# Mutational analysis of an antibody Fv against a FLYWCH-type domain-containing protein from Papilionoidea

Target (residues unprefixed below): MFSDKIQFLPTLGGKTIVMYQNYTFSYVNGKRCLRCSRKLTMKCDARLTLDAQGNIVSALTKHNHPPPKFHRTSEGLYIKLQ

Starting Fv (heavy chain H:, light chain L:, each numbered sequentially): VH: QVQLVQSGAEVKKPGSSVKVSCKASGYTITGNVTHWVRQAPGQGLEWIGYIDPSDGDIEYNQKFKDKATITADESTNTAYMELSSLRSEDTAVYYCARLKVYSDYWGQGTLVTVSS VL: DIQMTQSPSTLSASVGDRVTITCSASSSISYVHWYQQKPGKAPKLLIYTVSNLASGVPARFSGSGSGTEFTLTISSLQPDDFATYYCHQLQFLPQTFGQGTKVEVK

Modelled complex:
Amino acid sequence: MFSDKIQFLPTLGGKTIVMYQNYTFSYVNGKRCLRCSRKLTMKCDARLTLDAQGNIVSALTKHNHPPPKFHRTSEGLYIKLQ
Amino acid sequence: QVQLVQSGAEVKKPGSSVKVSCKASGYTITGNVTHWVRQAPGQGLEWIGYIDPSDGDIEYNQKFKDKATITADESTNTAYMELSSLRSEDTAVYYCARLKVYSDYWGQGTLVTVSS
Amino acid sequence: DIQMTQSPSTLSASVGDRVTITCSASSSISYVHWYQQKPGKAPKLLIYTVSNLASGVPARFSGSGSGTEFTLTISSLQPDDFATYYCHQLQFLPQTFGQGTKVEVK
């Protein structure tokens, strides 16, 4: 669960969230560039870039906030708590 | 009762624009992702994009990036999709949907017909 | 873009038949959802995250698969099941649907 492995997690709302090192990232204007989910709310500049197979090509993983609190259901769904 | 009610069918000329509304009841759009999906006559489903008002996440299928503008008005609990520079190939039924995995809800669809 | 290819495009079946629909992804993905659509109606979610039934969906529907191959099965077809079925990937943007499989009366 707390692996350095990138994870593609389903959410309740019909979108995929990307998890890396317990932080979450959302796609930006395409499937290969991702920003921290807290970019707008916390001005967090963490980001990922992926290759076509979904592997990390580059990562800026310095976050200005703690990892989000979440629950993962038995079906594997990511639910953000806070 | 969860319900999504869309604005009525539109007949538009090429080059014009249309704004489709999607009013939610039984839940607030602020805490939910709203998707837009289209279906051309006799064809399959095509994802246009979504808006998540809770964190400002708006994403588009790049095919529609310059065609569609998705917005939400939290005060009226209504999502909108505006289509610009309409062409005949934009003729389709346009759906809004809350694609919640346990129980999804779809609007009734809005037929947009583009003809000269 | 991830292409989702369904097989067959159309199948003819009778009430009571076991129906199998496949969905092939152009690249490996972790999960799909399945939707049912009847003429003139909006789609309805059947299966989420490969194999989990949506609320109110009968137990005769099931899903399986991993990687590039995913399957929707109807164990004993009922009159209410004549419809078009779509698989859906949302792991990579743009989200994409399969082209649909129409299940019609034999």
């Amino acid at each position: 669960m707390f692996s350095d492995k990138i994870q593609f997690l389903p959410t309740l709302g019909g979108k995929t969230i990307v998890m890396y090192q317990n932080y979450t990232f959302s796609y930006v204007n395409g499937k290969r560039c991702l920003r921290c989910s807290r970019k707008l709310t916390m001005k967090c500049d963490a980001r990922l870039t992926l290759d076509a197979q979904g592997n990390i090509v580059s990562a800026l993983t310095k976050h200005n906030h703690p990892p989000p609190k979440f629950h993962r259901t038995s079906e594997g769904l990511y639910i953000k708590l806070q | 009762q969860v319900q999504l009610v869309q604005s009525g069918a539109e007949v538009k000329k090429p080059g014009s624009s249309v704004k489709v509304s999607c009013k939610a009841s039984g839940y607030t759009i602020t805490g939910n992702v709203t998707h837009w999906v289209r279906q051309a006559p006799g064809q399959g489903l095509e994802w246009i994009g979504y808006i998540d008002p809770s964190d400002g996440d708006i994403e588009y299928n790049q095919k529609f990036k310059d065609k569609a503008t998705i917005t939400a008005d939290e005060s009226t609990n209504t999502a909108y999709m505006e289509l610009s520079s309409l062409r005949s190939e934009d003729t389709a039924v346009y759906y809004c949907a809350r694609l919640k995995v346990y129980s999804d809800y779809w609007g009734q669809g809005t037929l947009v017909t583009v003809s000269s | 873009d991830i292409q989702m290819t369904q097989s067959p495009s159309t199948l003819s079946a009778s009430v009571g038949d076991r129906v199998t629909i496949t969905c092939s992804a152009s690249s490996s993905i972790s999960y799909v959802h399945w939707y049912q659509q009847k003429p003139g109606k909006a789609p309805k979610l059947l299966i989420y995250t490969v194999s989990n039934l949506a609320s109110g969906v009968p137990a005769r529907f099931s899903g399986s698969g991993s990687g590039t191959e995913f399957t929707l099965t109807i164990s004993s077809l009922q009159p209410d099941d004549f419809a078009t079925y779509y698989c859906h990937q949302l792991q990579f943007l743009p989200q994409t649907f399969g082209q649909g499989t129409k299940v019609e009366v034999k």

All structures and binding outcomes described here were predicted computationally, not measured.

## 1. H:D52R + L:F92A

Engineered into the starting design, the first reference, H:D52R + L:F92A was predicted to loosen binding greatly. H:Asp52 had formed a salt bridge with Lys15, and L:Phe92 had rested against Phe8 and Gly54. The mutant could not be placed reliably, so charge repulsion and lost aromatic packing were both only possible causes.

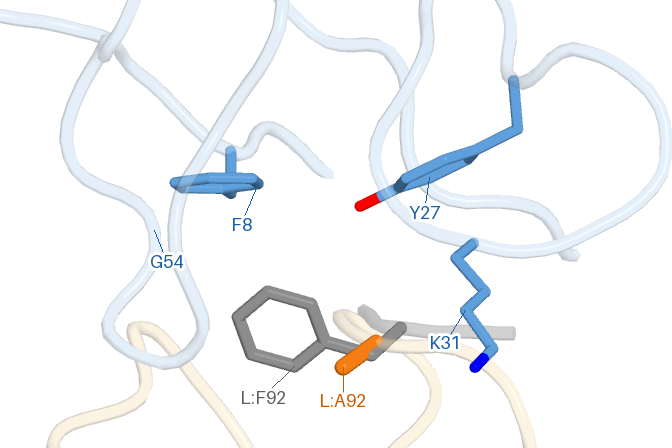
L:F92A near Phe8, Tyr27 and Gly54, with the old side chain gray, the new one orange and target residues blue. These views use one predicted model apiece and draw its polar contacts as dashes; the text goes by what most predictions agree on, which may be fewer bonds.

## 2. H:V33S + L:N52P

For H:V33S + L:N52P, expected binding was much weaker than the reference's. H:Val33 had lain against Gly13 and Lys15, which the smaller, polar serine only grazed. L:Pro52 kept the asparagine's contact with Glu75, but H:Val101 lost its backbone hydrogen bond to Leu12, suggesting a wider disturbance.

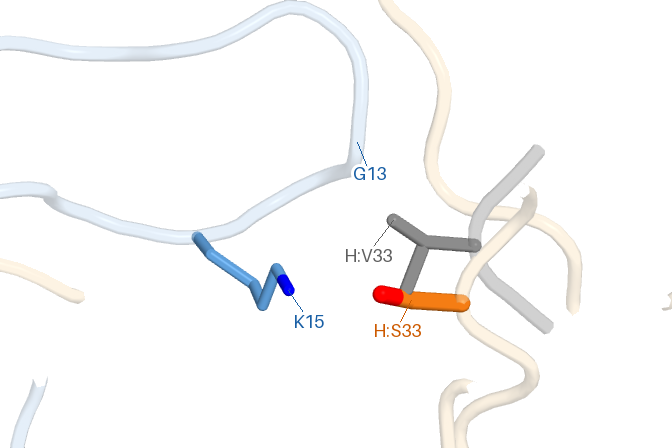
H:V33S beside Gly13 and Lys15.

## 3. L:Q95W

The modelled interface after L:Q95W was far less stable. L:Gln95 had hydrogen-bonded to the Gly14 backbone, whereas tryptophan leaned on Lys15. H:His35 lost its hold on Gly13 and Gly14, and H:Tyr102 left Leu77. The bulky indole probably crowded this glycine-containing target loop.

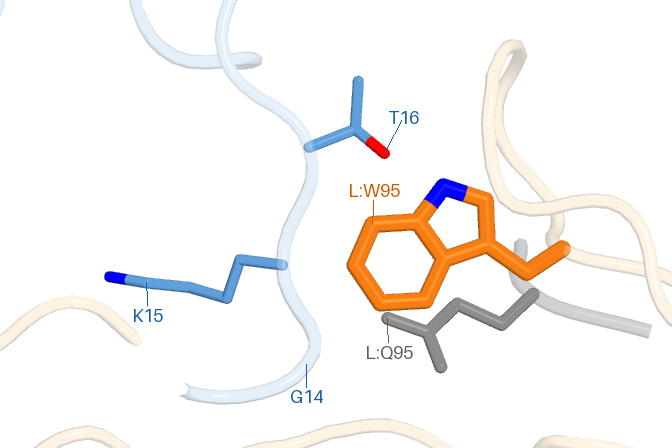
L:Q95W with Gly14, Lys15 and Thr16.

## 4. L:T49D

After L:T49D, the binder showed a large loss in predicted affinity. L:Thr49 had only brushed Pro10, Glu75 and Leu77, and the mutant yielded no dependable complex. A carboxylate may have been poorly tolerated between nonpolar side chains and the like-charged Glu75.

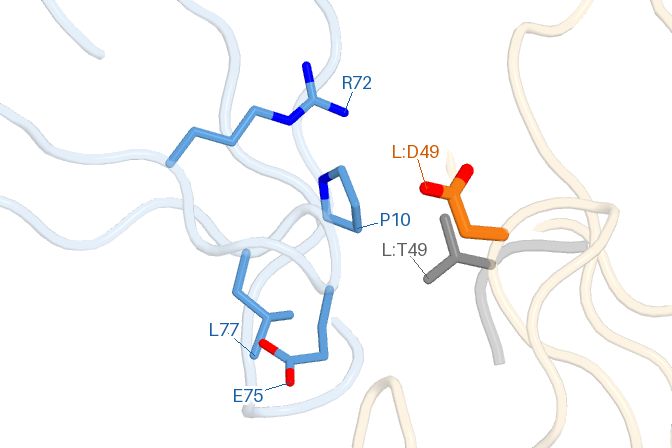
L:T49D among Pro10, Arg72, Glu75 and Leu77.

## 5. H:K100Y

Introduced into the reference, H:K100Y tightened predicted binding. The CDR-H3 lysine had scarcely reached Leu12, whereas tyrosine settled against it, and L:Thr49 gained packing with Pro10. An aromatic ring presumably covered the leucine better than a flexible, charged side chain. This mutant became the reference.

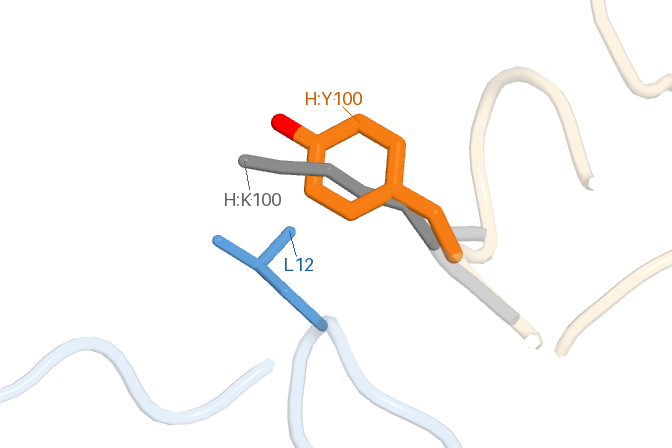
H:K100Y beside Leu12.

## 6. L:F92S + L:L93S

For L:F92S + L:L93S, binding was expected to be weaker than the reference's. L:Ser92 gave up the phenylalanine's contacts with Phe8 and Gly54, while L:Ser93 kept Tyr27 but not Gly30. H:Glu59 also lost its hydrogen bonds to the Asn29 and Gly30 backbones. Serines probably offered too little nonpolar surface in CDR-L3.

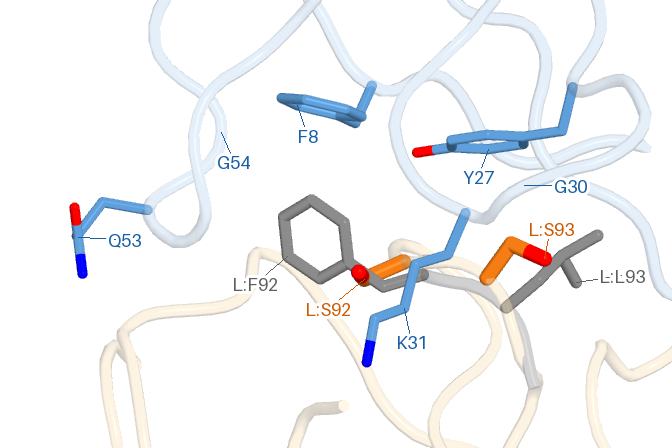
L:F92S + L:L93S near Phe8, Tyr27, Gly30 and Gly54.

## 7. H:V33I + H:E59M

The interface after H:V33I + H:E59M was predicted to be about as stable as before. Isoleucine reached Gly13 as well as Lys15. Methionine traded the glutamate's hydrogen bonds for packing along Tyr27, Val28 and Asn29, and the H:Ile58 backbone bonded to Asn29. Losing the H:Asp52 salt bridge and the L:Thr49 contact with Pro10 may have offset these gains. Neither mutation was retained.

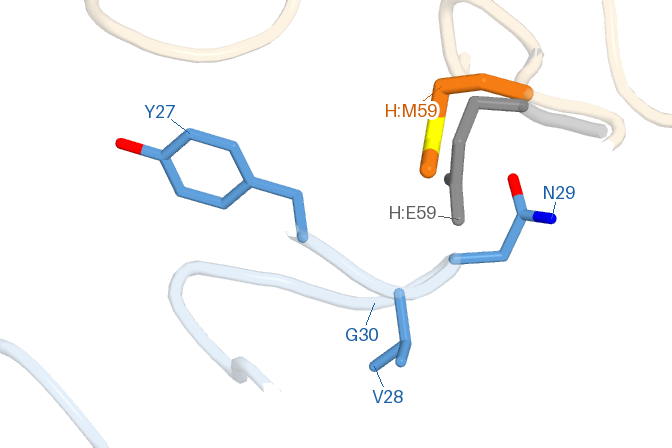
H:E59M alongside Tyr27, Val28, Asn29 and Gly30.

## 8. L:Y31R + L:L93M

After L:Y31R + L:L93M, computed affinity fell far below the reference's. Arginine still touched Pro10 but replaced the tyrosine's hydrogen bond to Thr16 with one to the Phe8 backbone. L:Tyr48 disengaged from Glu75, and L:Thr49 from Pro10. Because methionine preserved the leucine's contacts with Tyr27 and Gly30, arginine was the likelier, though unproven, cause.

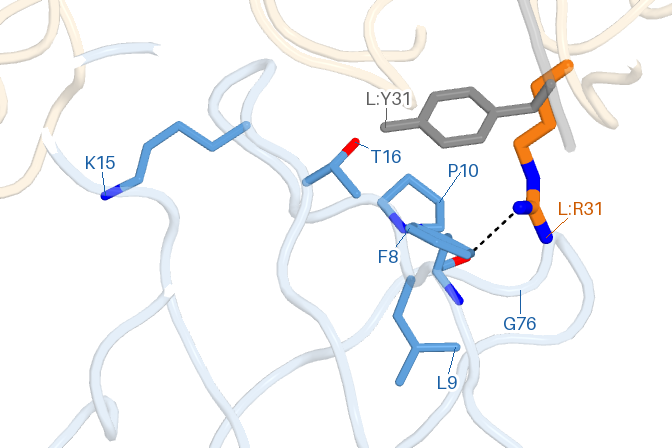
L:Y31R near Phe8, Pro10 and Thr16.

## 9. H:E59M + L:N52S

Built into the reference, H:E59M + L:N52S roughly preserved predicted binding. Methionine again exchanged hydrogen bonds for packing, here with Tyr27 and Val28, while serine largely withdrew from Glu75. Either both changes were nearly neutral or they cancelled, and the reference was kept.

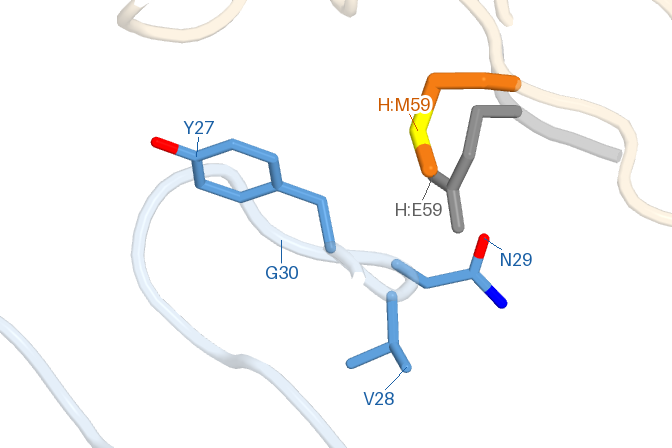
H:E59M with target residues Tyr27 through Gly30.

## 10. H:D57Y + L:P94R

For H:D57Y + L:P94R, expected binding was far weaker than the reference's, and no trustworthy complex emerged. H:Asp57 had paired with Lys15, while L:Pro94 had made no persistent target contact. Tyrosine may have been too bulky, or removing proline may have reshaped CDR-L3, but the contacts could not decide this.

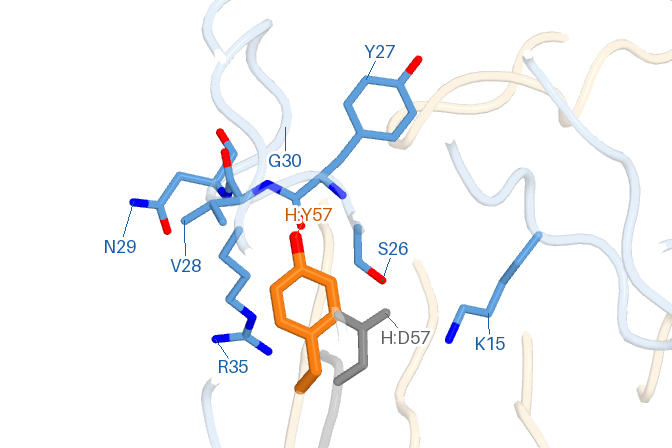
H:D57Y laid onto the reference pose, near Lys15, Val28 and Arg35.

## 11. H:G56P + L:Q91T

The modelled interface after H:G56P + L:Q91T was more stable. Proline reached Leu40, where glycine had made no lasting contact, and may also have stiffened CDR-H2. Threonine kept the glutamine's packing with Phe8 and backbone hydrogen bond to Tyr27, while H:Glu59 slipped off Val28. The mutations were not tested separately, and both entered the reference.

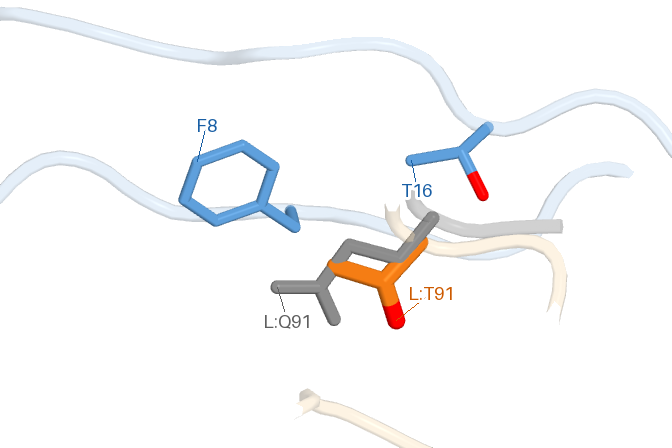
L:Q91T near Phe8 and Thr16.

## 12. H:Y50W + H:V101T

After H:Y50W + H:V101T, the binder lost predicted affinity relative to the reference. Tryptophan lay against Lys15 as tyrosine had, and threonine kept the valine's contacts while adding hydrogen bonds to the Thr11 and Leu12 backbones. However, H:Asp52 and H:Asp55 lost their salt bridges to Lys15, perhaps because the larger ring disturbed the lysine.

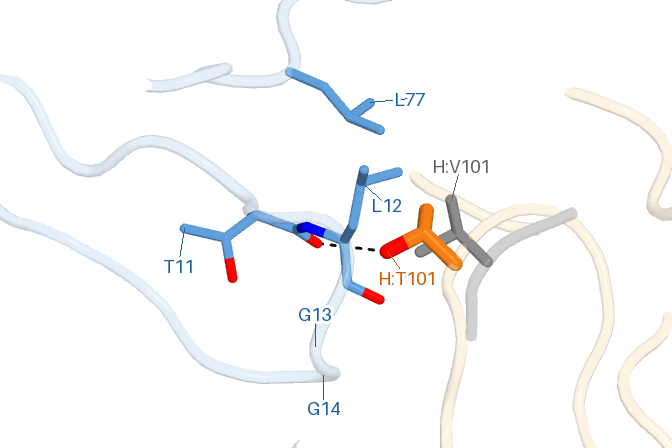
H:V101T with Thr11, Leu12 and Leu77.

## 13. H:D57M + H:E59M

Engineered into the reference, H:D57M + H:E59M was predicted to tighten binding. H:Met57 exchanged a Lys15 salt bridge for contact with Val28, and H:Met59 gave up hydrogen bonds to spread across Tyr27, Val28 and Asn29. The H:Ile58 and H:Tyr60 backbones bonded to Asn29, and H:His35 gained a bond to Gly14.

H:E59M had brought no net gain with other partners, so the benefit plausibly arose from position 57 or from both methionines covering Val28 together. This mutant became the reference.

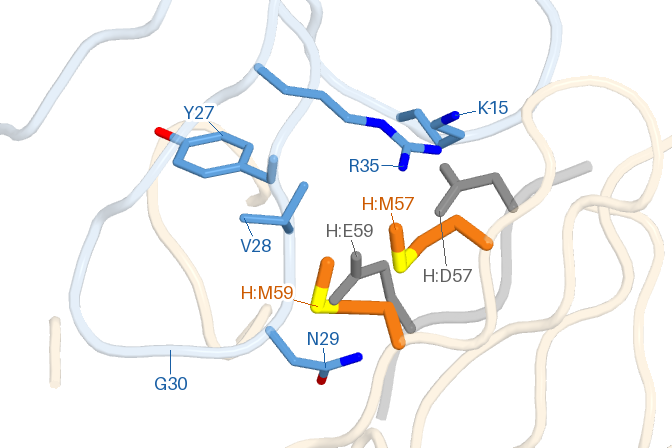
H:D57M + H:E59M near Lys15, Tyr27, Val28 and Asn29.

## 14. H:D52G + L:Y31R

For H:D52G + L:Y31R, binding was expected to be much weaker than the reference's. The mutations removed an aspartate paired with Lys15 and a tyrosine engaging Pro10 and Thr16, and the binder could not be positioned with confidence. Both positions had figured in earlier large losses, though never alone.

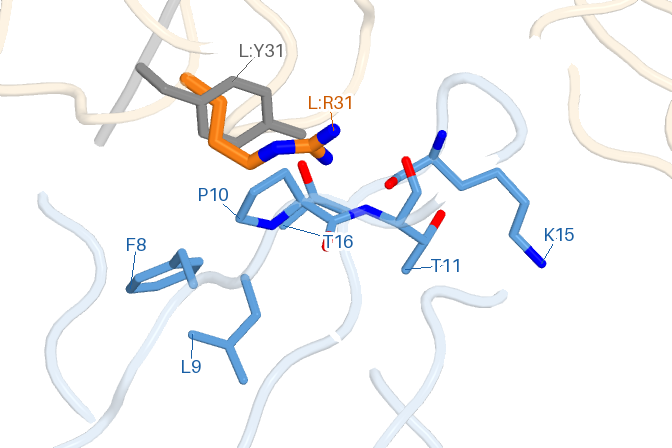
L:Y31R laid onto the reference pose, near Phe8, Pro10 and Thr16.

## 15. H:M57V + H:V101L

The interface after H:M57V + H:V101L was predicted to be less stable. H:Val57 lost the methionine's contact with Val28 and only skimmed Lys15 and Tyr27. H:Leu101 reproduced the valine's interactions with Leu12 and Leu77. Insufficient reach at position 57 was therefore the simpler explanation, although a cost from leucine could not be excluded.

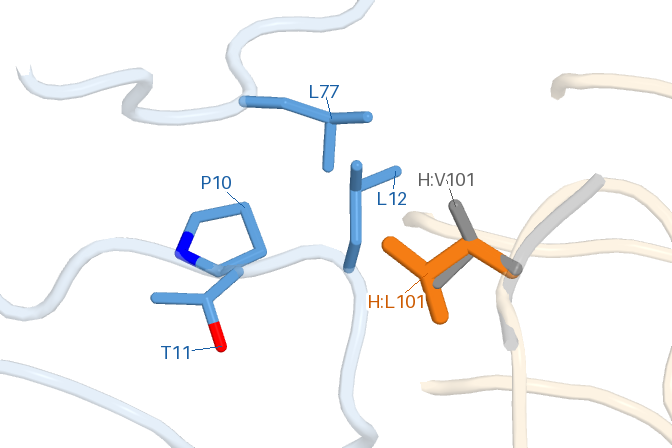
H:V101L near Leu12 and Leu77.

## 16. H:M57D + L:T91Q

After H:M57D + L:T91Q, which restored two starting residues, predicted affinity dropped below the reference's. Aspartate regained Lys15 but left Val28, while H:Asp55 and H:Pro56 lost their bonds to Arg35. Glutamine made the same contacts as threonine. This again suggested that position 57 was better used for nonpolar packing than for a salt bridge.

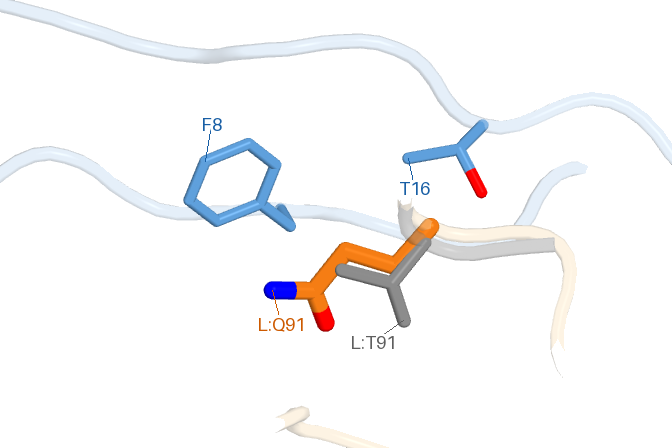
L:T91Q near Phe8 and Thr16.

## 17. H:D55F + H:L99F

Introduced into the reference, H:D55F + H:L99F greatly loosened predicted binding. H:Asp55 had bridged Lys15 and Arg35, and H:Leu99 had made a backbone hydrogen bond with Gly14. The binder adopted a different pose, with H:Phe55 against Tyr27 and Val28 and backbone-bonded to Gly30, while H:Phe99 had no stable partner. The new contacts apparently could not replace the original polar anchors.

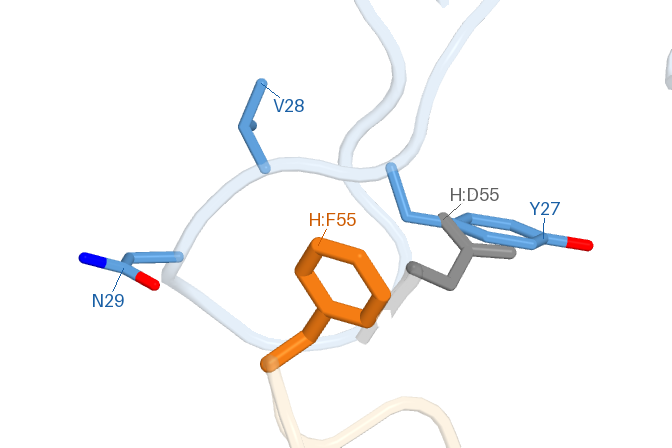
H:D55F near Tyr27, Val28 and Asn29, with the old binder laid onto the new pose.

## Final design and requirements of the target

The best design was mutant 13, carrying H:G56P + H:D57M + H:E59M + H:K100Y + L:Q91T. Its interface was modelled confidently, and its predicted binding far exceeded that of the starting design.

Final sequence: VH: QVQLVQSGAEVKKPGSSVKVSCKASGYTITGNVTHWVRQAPGQGLEWIGYIDPSDPMIMYNQKFKDKATITADESTNTAYMELSSLRSEDTAVYYCARLYVYSDYWGQGTLVTVSS VL: DIQMTQSPSTLSASVGDRVTITCSASSSISYVHWYQQKPGKAPKLLIYTVSNLASGVPARFSGSGSGTEFTLTISSLQPDDFATYYCHQLTFLPQTFGQGTKVEVK

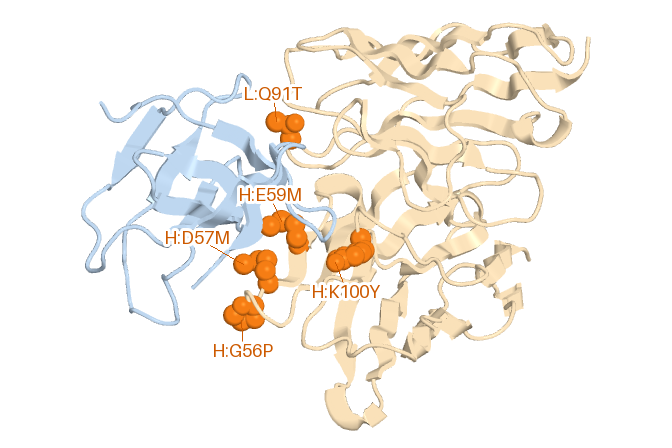
The final complex, with the target pale blue, the binder pale orange and side chains differing from the start as orange spheres.

The predictions favored a close polar fit around the target's Gly13–Lys15 loop. H:His35, L:Gln95 and the H:Leu99 backbone supplied hydrogen bonds, H:Val33 and H:Tyr50 flanked Lys15, and H:Asp52 and H:Asp55 complemented its charge, the latter also engaging Arg35.

Around this centre, they favored nonpolar coverage: H:Tyr100, H:Val101 and H:Tyr102 at Leu12, long methionines at H:57 and H:59 over Val28, and H:Pro56 at Leu40. In the light chain, they favored L:Tyr31 at Pro10 and Thr16, with L:Thr91, L:Phe92 and L:Leu93 covering Phe8 and Tyr27.

The clearest changes to avoid, each predicted to be very costly alone, were tryptophan at L:95 and aspartate at L:49. Evidence from paired mutations also argued against replacing H:Asp52 or H:Asp55, enlarging H:Tyr50, shrinking H:Val33 or L:Phe92, and placing arginine at L:31.